Engineer: Which surface does our minibinder cover on the lactose-specific phosphotransferase enzyme IIA component from Bacillales?

Target: MDGIELASFEIISSVGAARSSIMEAMQFARQGQFKRAYEKIDEANAYLSDGHKKHVELIQKESSGDQITVTILFMHAEDQFMTTYSLRDVTYEMIAIWEELKSEERPRVK

Starting binder: SEEEEYAKFSPAQKKAFDSMVDADKAAREFIRKVLEDGGFTDEDLEKLMKPQKKFEKDLKKVLAQ

Co-folded model of the target and the binder:
């Protein structure tokens, strides 16, 4: 596997880990475990940041005139980021809604 | 072209690429359904998670090489 293919799959791997953390957040939120759900969103953000760093490093090599060729994997890594950011944002809003509904069920307000 | 680049992939890379596309399609479908319906069911979540788990397995094989 050449350098650009490996780097692209590593970027996609980081984004995939973020996506899996987002899905775990959904599961925790449906169980009413909102603190754990938000912790999984934080974990996803860390994976996205790691993937973004790898992505920027690859772009900088290309800009410097290195012989790195943009491939379909690199272009799909961009699509993965966009879809995963959207999934995170939707998930965060759903968690917030479920948490608000749960707080309205509290027996006493102090 | 994309077809030419795909043809050069190893069998493991092709499998990981295909499952990546499937997982991405499932994620886009899920996002659209949540936005249209204002929520999702356990079945919707399973349809999202299953392709993602397959992709993770396929990708691990590529990165282990």
């Amino acid at each position: 596997m050449d350098g650009i293919e490996l780097a692209s799959f590593e970027i996609i791997s980081s984004v995939g880990a973020a996506r899996s953390s987002i899905m775990e957040a959904m599961q925790f939120a449906r169980q009413g475990q909102f603190k754990r759900a938000y912790e999984k969103i934080d974990e996803a953000n860390a994976y996205l940041s790691d993937g973004h760093k790898k992505h920027v490093e690859l772009i900088q090599k290309e800009s410097s005139g290195d012989q790195i060729t943009v491939t379909i994997l690199f272009m799909h890594a961009e699509d993965q980021f966009m879809t995963t950011y959207s999934l995170r944002d939707v998930t965060y809003e759903m968690i917030a809604i479920w948490e608000e509904l749960k707080s309205e069920e509290r027996p006493r307000v102090k | 072209s994309e077809e030419e680049e795909y043809a050069k992939f190893s069998p493991a890379q092709k499998k990981a690429f295909d499952s990546m596309v499937d997982a991405d399609k499932a994620a886009r479908e899920f996002i659209r359904k949540v936005l249209e319906d204002g929520g999702f069911t356990d079945e919707d979540l399973e349809k999202l998670m299953k392709p993602q788990k397959k992709f993770e397995k396929d990708l691990k094989k590529v990165l282990a090489q």

Analyst: A mostly helical face, with hydrophobic patches around target F9, I72, M23, M26 and L87, and polar residues such as R19, S20 and R30 among them. Binder helices 2 and 3 cover most of it. All structures and outcomes here are model predictions, untested by experiment.

Engineer: How does a candidate with Y6W in binder helix 1 and L48M in helix 3 fare?

Analyst: It is far inferior to the start by the score. Y6 only grazes target I72, while L48 rests against target M23 and M26. The variant has no reliable pose, so neither mutation can be singled out.

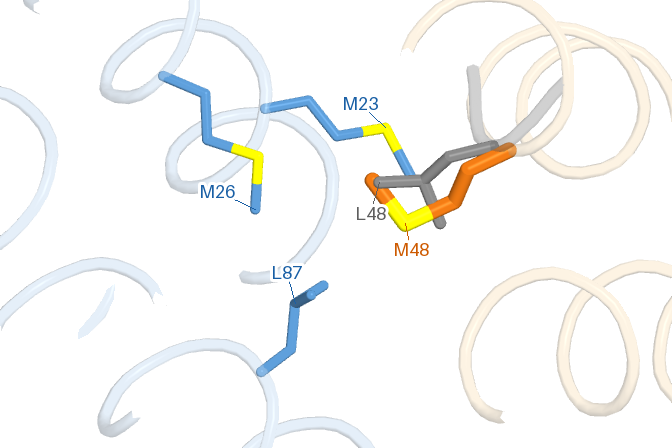
Binder L48M beside target M23, M26 and L87, with the old side chain gray, the new one orange and target residues blue. In every panel, a dashed line is a polar contact in that particular model; the text follows the consensus of the predictions, so the two can differ.

Engineer: What about G38N, in a binder loop, with Q52A in helix 3?

Analyst: Far inferior again. G38 hardly reaches target M94, but Q52 hydrogen-bonds to the target's G16 backbone and lies against R19 and M23. Alanine cannot make that side-chain bond, though losing a flexible glycine could also matter. No dependable pose emerges.

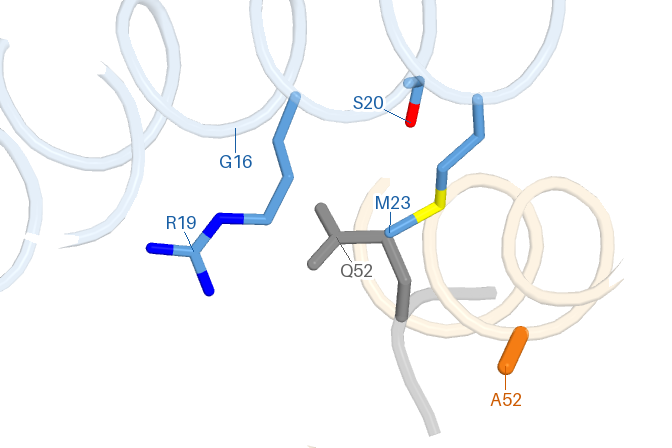
Binder Q52A, overlaid on the earlier design's pose, near target G16, R19, S20 and M23.

Engineer: And Q52N alone?

Analyst: Superior by the score, making it the running best. The shorter amide keeps target M23 and trades the G16 bond and R19 contact for a hydrogen bond to S20. Binder M20 and D24 also gain contacts with target Q80, so the benefit may be partly indirect.

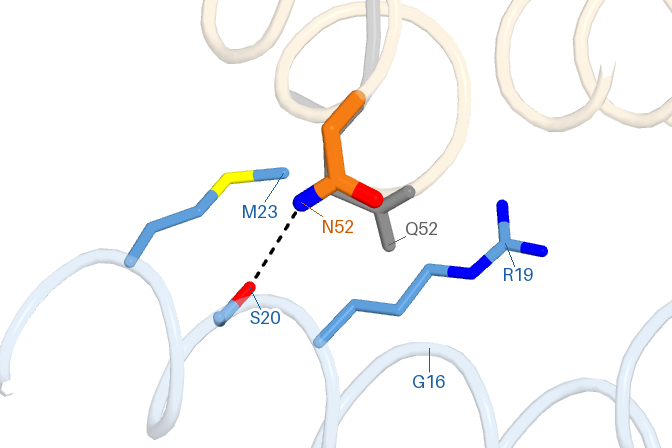
Binder Q52N among target G16, R19, S20 and M23.

Engineer: With N52 carried forward, what does L59M in helix 3 do?

Analyst: That candidate is far inferior. Binder L59 sits against target F9, I12 and S13. Methionine is similarly hydrophobic, yet the complex cannot be placed with confidence, leaving no contacts to explain the drop.

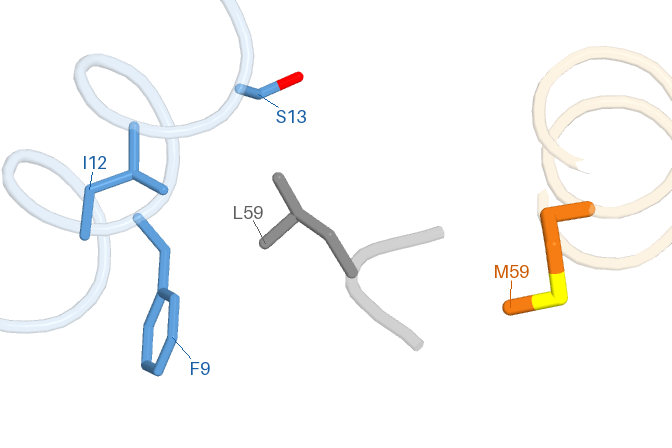
Binder L59M, overlaid on the earlier design's pose, near target F9, I12 and S13.

Engineer: How about A27V in helix 2 with M49E in helix 3?

Analyst: By the score, the pair is superior and joins the running best. Valine packs against target R19, T83 and L87, where alanine only brushed the first two. Glutamate keeps target M23 and turns its Q27 contact into a hydrogen bond. Binder N52 now bonds to R19, while it and E56 release S20. Either mutation could supply the gain.

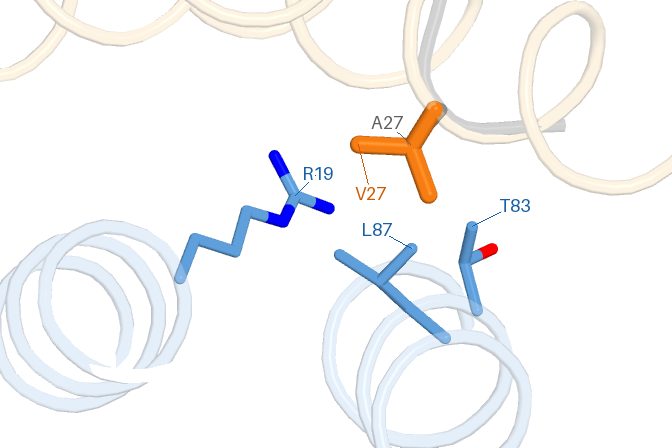
Binder A27V facing target R19, T83 and L87.

Engineer: What happens with L35K in helix 2 and L48K?

Analyst: The result is far inferior. Binder residue 35 skims target V90 either way. K48 keeps target M23 but loses M26, and the E49 bond to target Q27 disappears. A charge beside those methionines is plausibly costly, though it isn't isolated here.

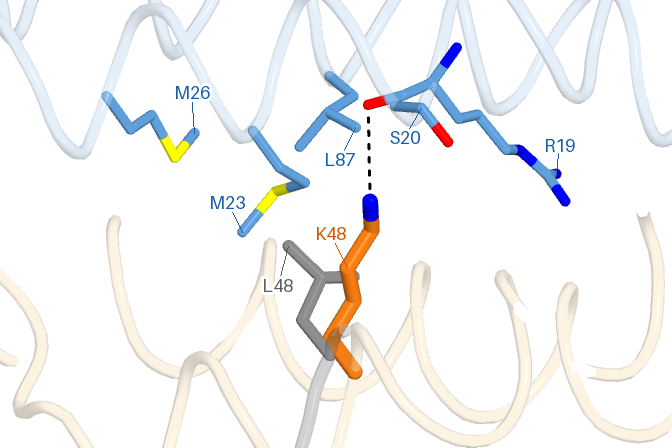
Binder L48K with target R19, S20, M23, M26 and L87.

Engineer: And E2Y, near the binder's N-terminus?

Analyst: It is about level with the running best and isn't kept. Both side chains lean on target I72, and the ring finds no additional partner.

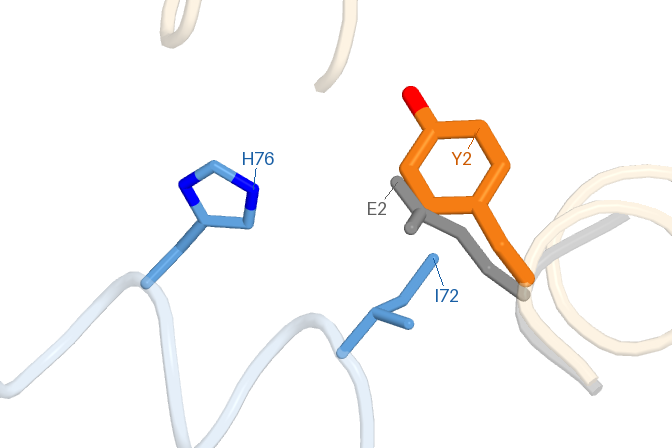
Binder E2Y near target I72 and H76.

Engineer: What does L59E give?

Analyst: A candidate inferior by the score. Glutamate retains target F9, I12 and S13 and even hydrogen-bonds to the S13 backbone, but binder Q13 loses target F9. The new bond probably cannot repay placing a charge against hydrophobic side chains.

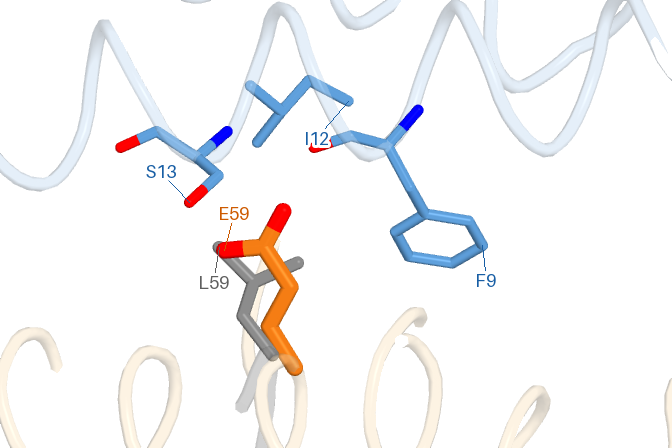
Binder L59E beside target F9, I12 and S13.

Engineer: Suppose E2L accompanies L59M.

Analyst: The score is about unchanged, so the running best stands. L2 adds target M75 to its I72 contact, while M59 holds F9 and S13 but lets go of I12. Methionine's earlier collapse thus seems to depend on context, whether on L2 or on the mutations adopted since.

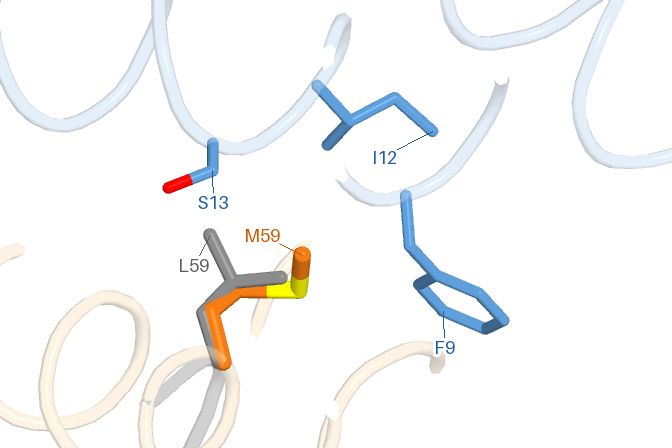
Binder L59M against target F9, I12 and S13.

Engineer: What about F40M, in the loop before binder helix 3?

Analyst: Roughly a tie, and F40 stays. Methionine reaches the same target residues, M26, R30, M94 and W98, suggesting this site can take a flexible hydrophobic chain in place of a ring.

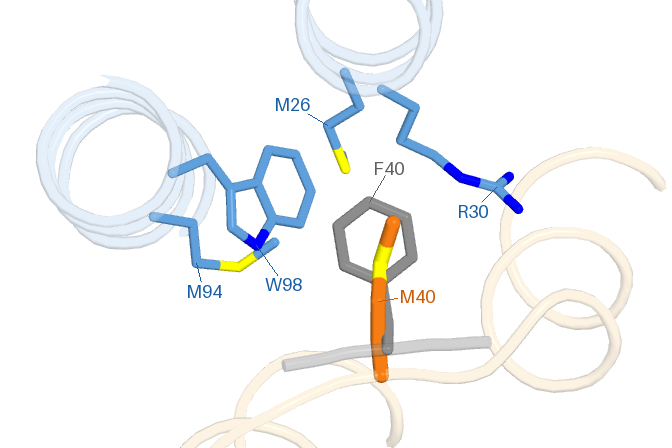
Binder F40M among target M26, R30, M94 and W98.

Engineer: And F40M together with L48P?

Analyst: That is far inferior by the score. P48 loses target M26, and M40 retains only M94. Since F40M alone is neutral, proline is the likely cause: it lacks a backbone NH and may distort helix 3.

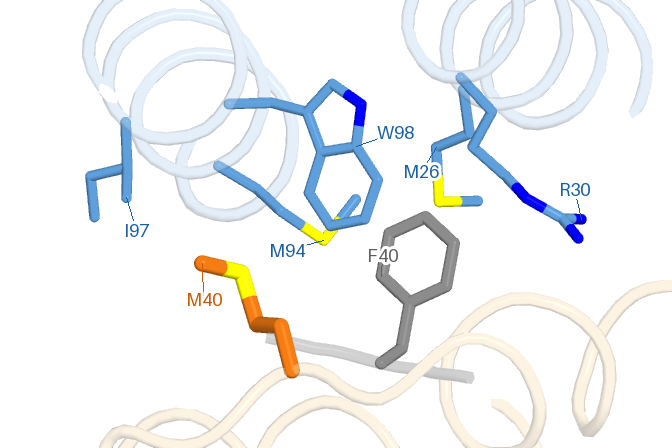
Binder F40M near target M26, R30, M94, I97 and W98.

Engineer: How do V34A in helix 2 and N52H compare?

Analyst: They are superior, and both enter the running best. Histidine gives up asparagine's bond to target R19, but hydrogen-bonds to both the G16 backbone and S20 while packing against G16, R19 and M23. Binder E56 regains its S20 bond. A34 largely withdraws from target V90 and M94, and binder L35 takes over V90. Histidine looks the likelier contributor, but the pair alone can't establish that.

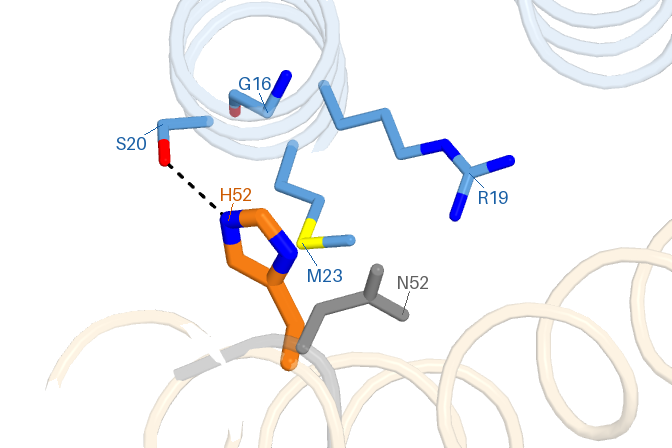
Binder N52H among target G16, R19, S20 and M23.

Engineer: What if H52Q restores the starting residue?

Analyst: The candidate is far inferior, which isolates histidine's advantage in this background. Glutamine bonds to target R19 and keeps M23, but loses G16 and S20. The rigid ring, with two nitrogens, probably bridges these partners better.

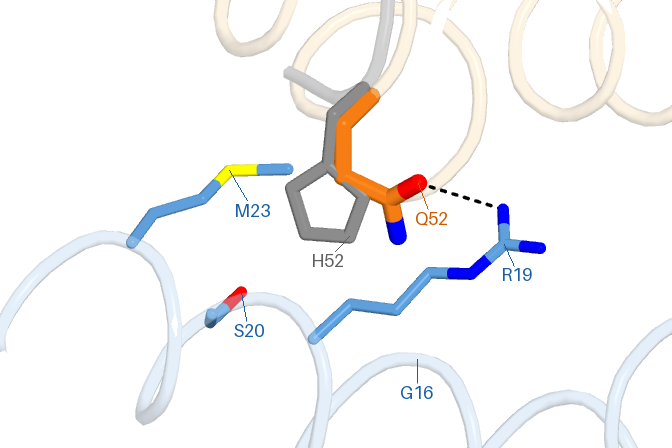
Binder H52Q beside target G16, R19, S20 and M23.

Engineer: And H52Q with L45Q, also in helix 3?

Analyst: Also far inferior by the score. Q45 keeps target M26, loses Q27 and bonds to the M23 backbone, while Q52 again misses G16 and S20. H52Q suffices for such a drop, so L45Q's own effect is unclear.

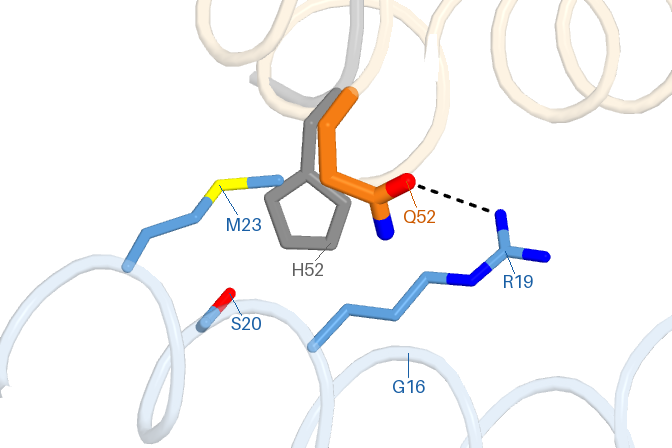
Binder H52Q with target G16, R19, S20 and M23.

Engineer: What does E56L do, one turn beyond H52?

Analyst: It scores about the same and isn't adopted. Leucine exchanges a hydrogen bond to target S20 for contact with G16. That bond seems dispensable, perhaps because H52 already engages S20.

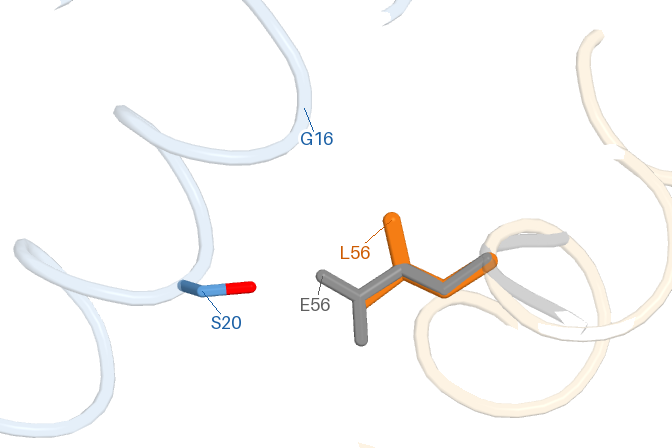
Binder E56L near target G16 and S20.

Engineer: How about I31F in helix 2 with E49F?

Analyst: By the score, far inferior. F31 leaves target S86, keeps L87 and adds M26, V90 and M94, but binder D24 loses its bond to target T83, and V27 loses R19 and T83. The ring may wedge helix 2 away. F49 also forfeits the bond to target Q27, so either could be responsible.

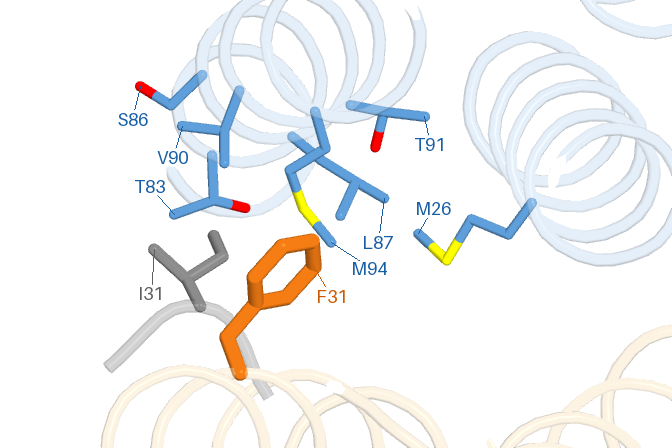
Binder I31F with target M26, T83, S86, L87, V90 and M94.

Engineer: And I31E with L59R?

Analyst: This candidate is inferior. E31 hydrogen-bonds to target S86 and the L87 backbone, but sets a charge against L87 and V90. R59 gains target I12 and loses F9. Both put charges on hydrophobic patches, a plausible cost that can't be divided between them.

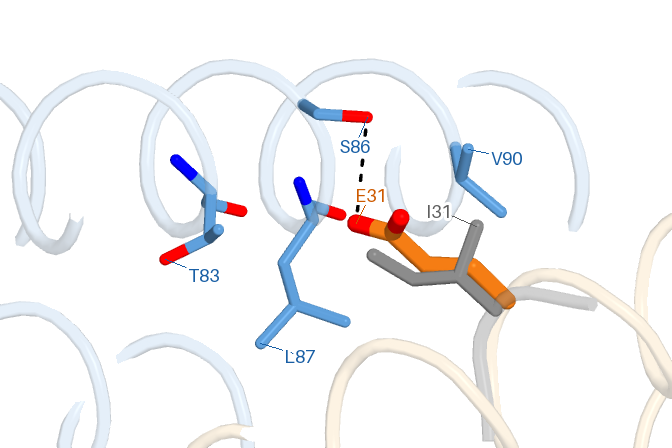
Binder I31E facing target T83, S86, L87 and V90.

Engineer: What about F9L in the binder's first loop, with D42E in helix 3?

Analyst: They are on a par with the running best and aren't retained. L9 loses target I72 and only grazes E5 and L73, while E42 preserves the salt bridge to target R30. The lost ring contacts appear to matter little, unless E42 compensates.

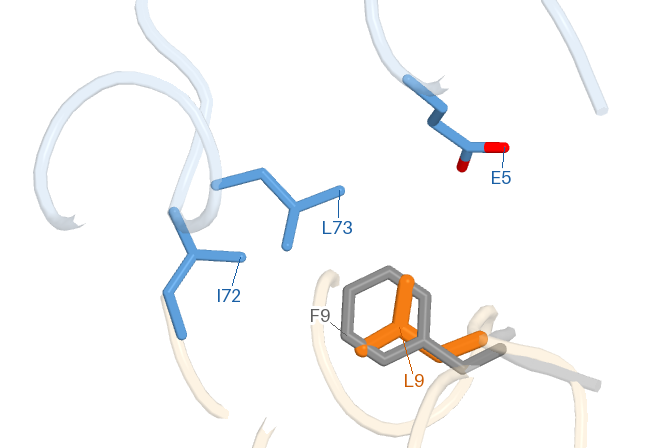
Binder F9L near target E5, I72 and L73.

Engineer: And R28Q in helix 2 with L59Y?

Analyst: Inferior by the score. Binder residue 28 has only a glancing contact with target T83 either way. Y59 gives up target F9 and S13 and finds no lasting partner, making it the likelier cause, though it isn't tested alone.

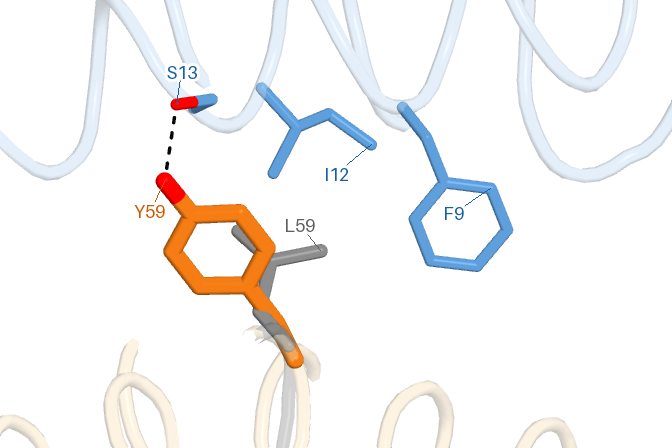
Binder L59Y beside target F9, I12 and S13.

Engineer: Which design is best overall?

Analyst: The one carrying A27V, V34A, M49E and Q52H. It is far superior to the start by the score, with a confidently predicted interface.

Final binder: SEEEEYAKFSPAQKKAFDSMVDADKAVREFIRKALEDGGFTDEDLEKLEKPHKKFEKDLKKVLAQ

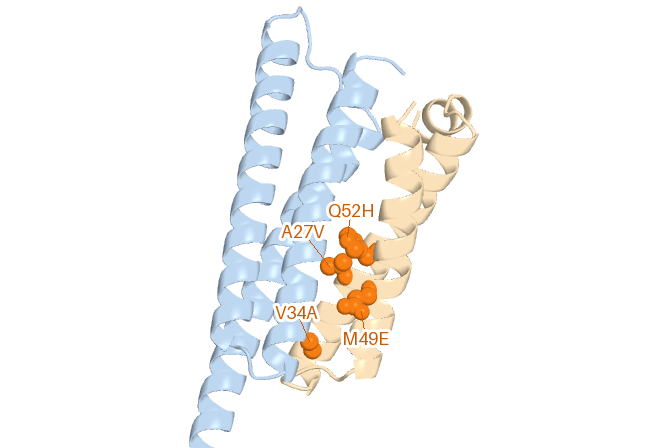
The final complex, with the target pale blue, the binder pale orange and side chains differing from the start as orange spheres.

Engineer: So what does this target want from a binder?

Analyst: The predictions most clearly favor histidine at binder position 52, bridging target G16 and S20 while lying against R19 and M23. They favor leucine at 48 against target M23 and M26, leucine at 59 against F9, and isoleucine at 31 against L87, although the evidence for 48 and 31 comes from paired mutations. A compact valine at 27 and a glutamate at 49, bonding to target Q27, are favored together.

Binder F17, M20 and F30 supply further hydrophobic packing, and D24 forms a salt bridge with target R19, but none is varied here. Binder positions 2, 40 and 56 tolerate the substitutions tried, and 42 keeps its bridge to target R30 with either acid.

The predictions argue against charges on the hydrophobic patches, proline within helix 3, and bulky rings at 31 or 59. Extra contacts or hydrogen bonds do not guarantee stronger predicted binding, particularly when neighboring residues lose theirs.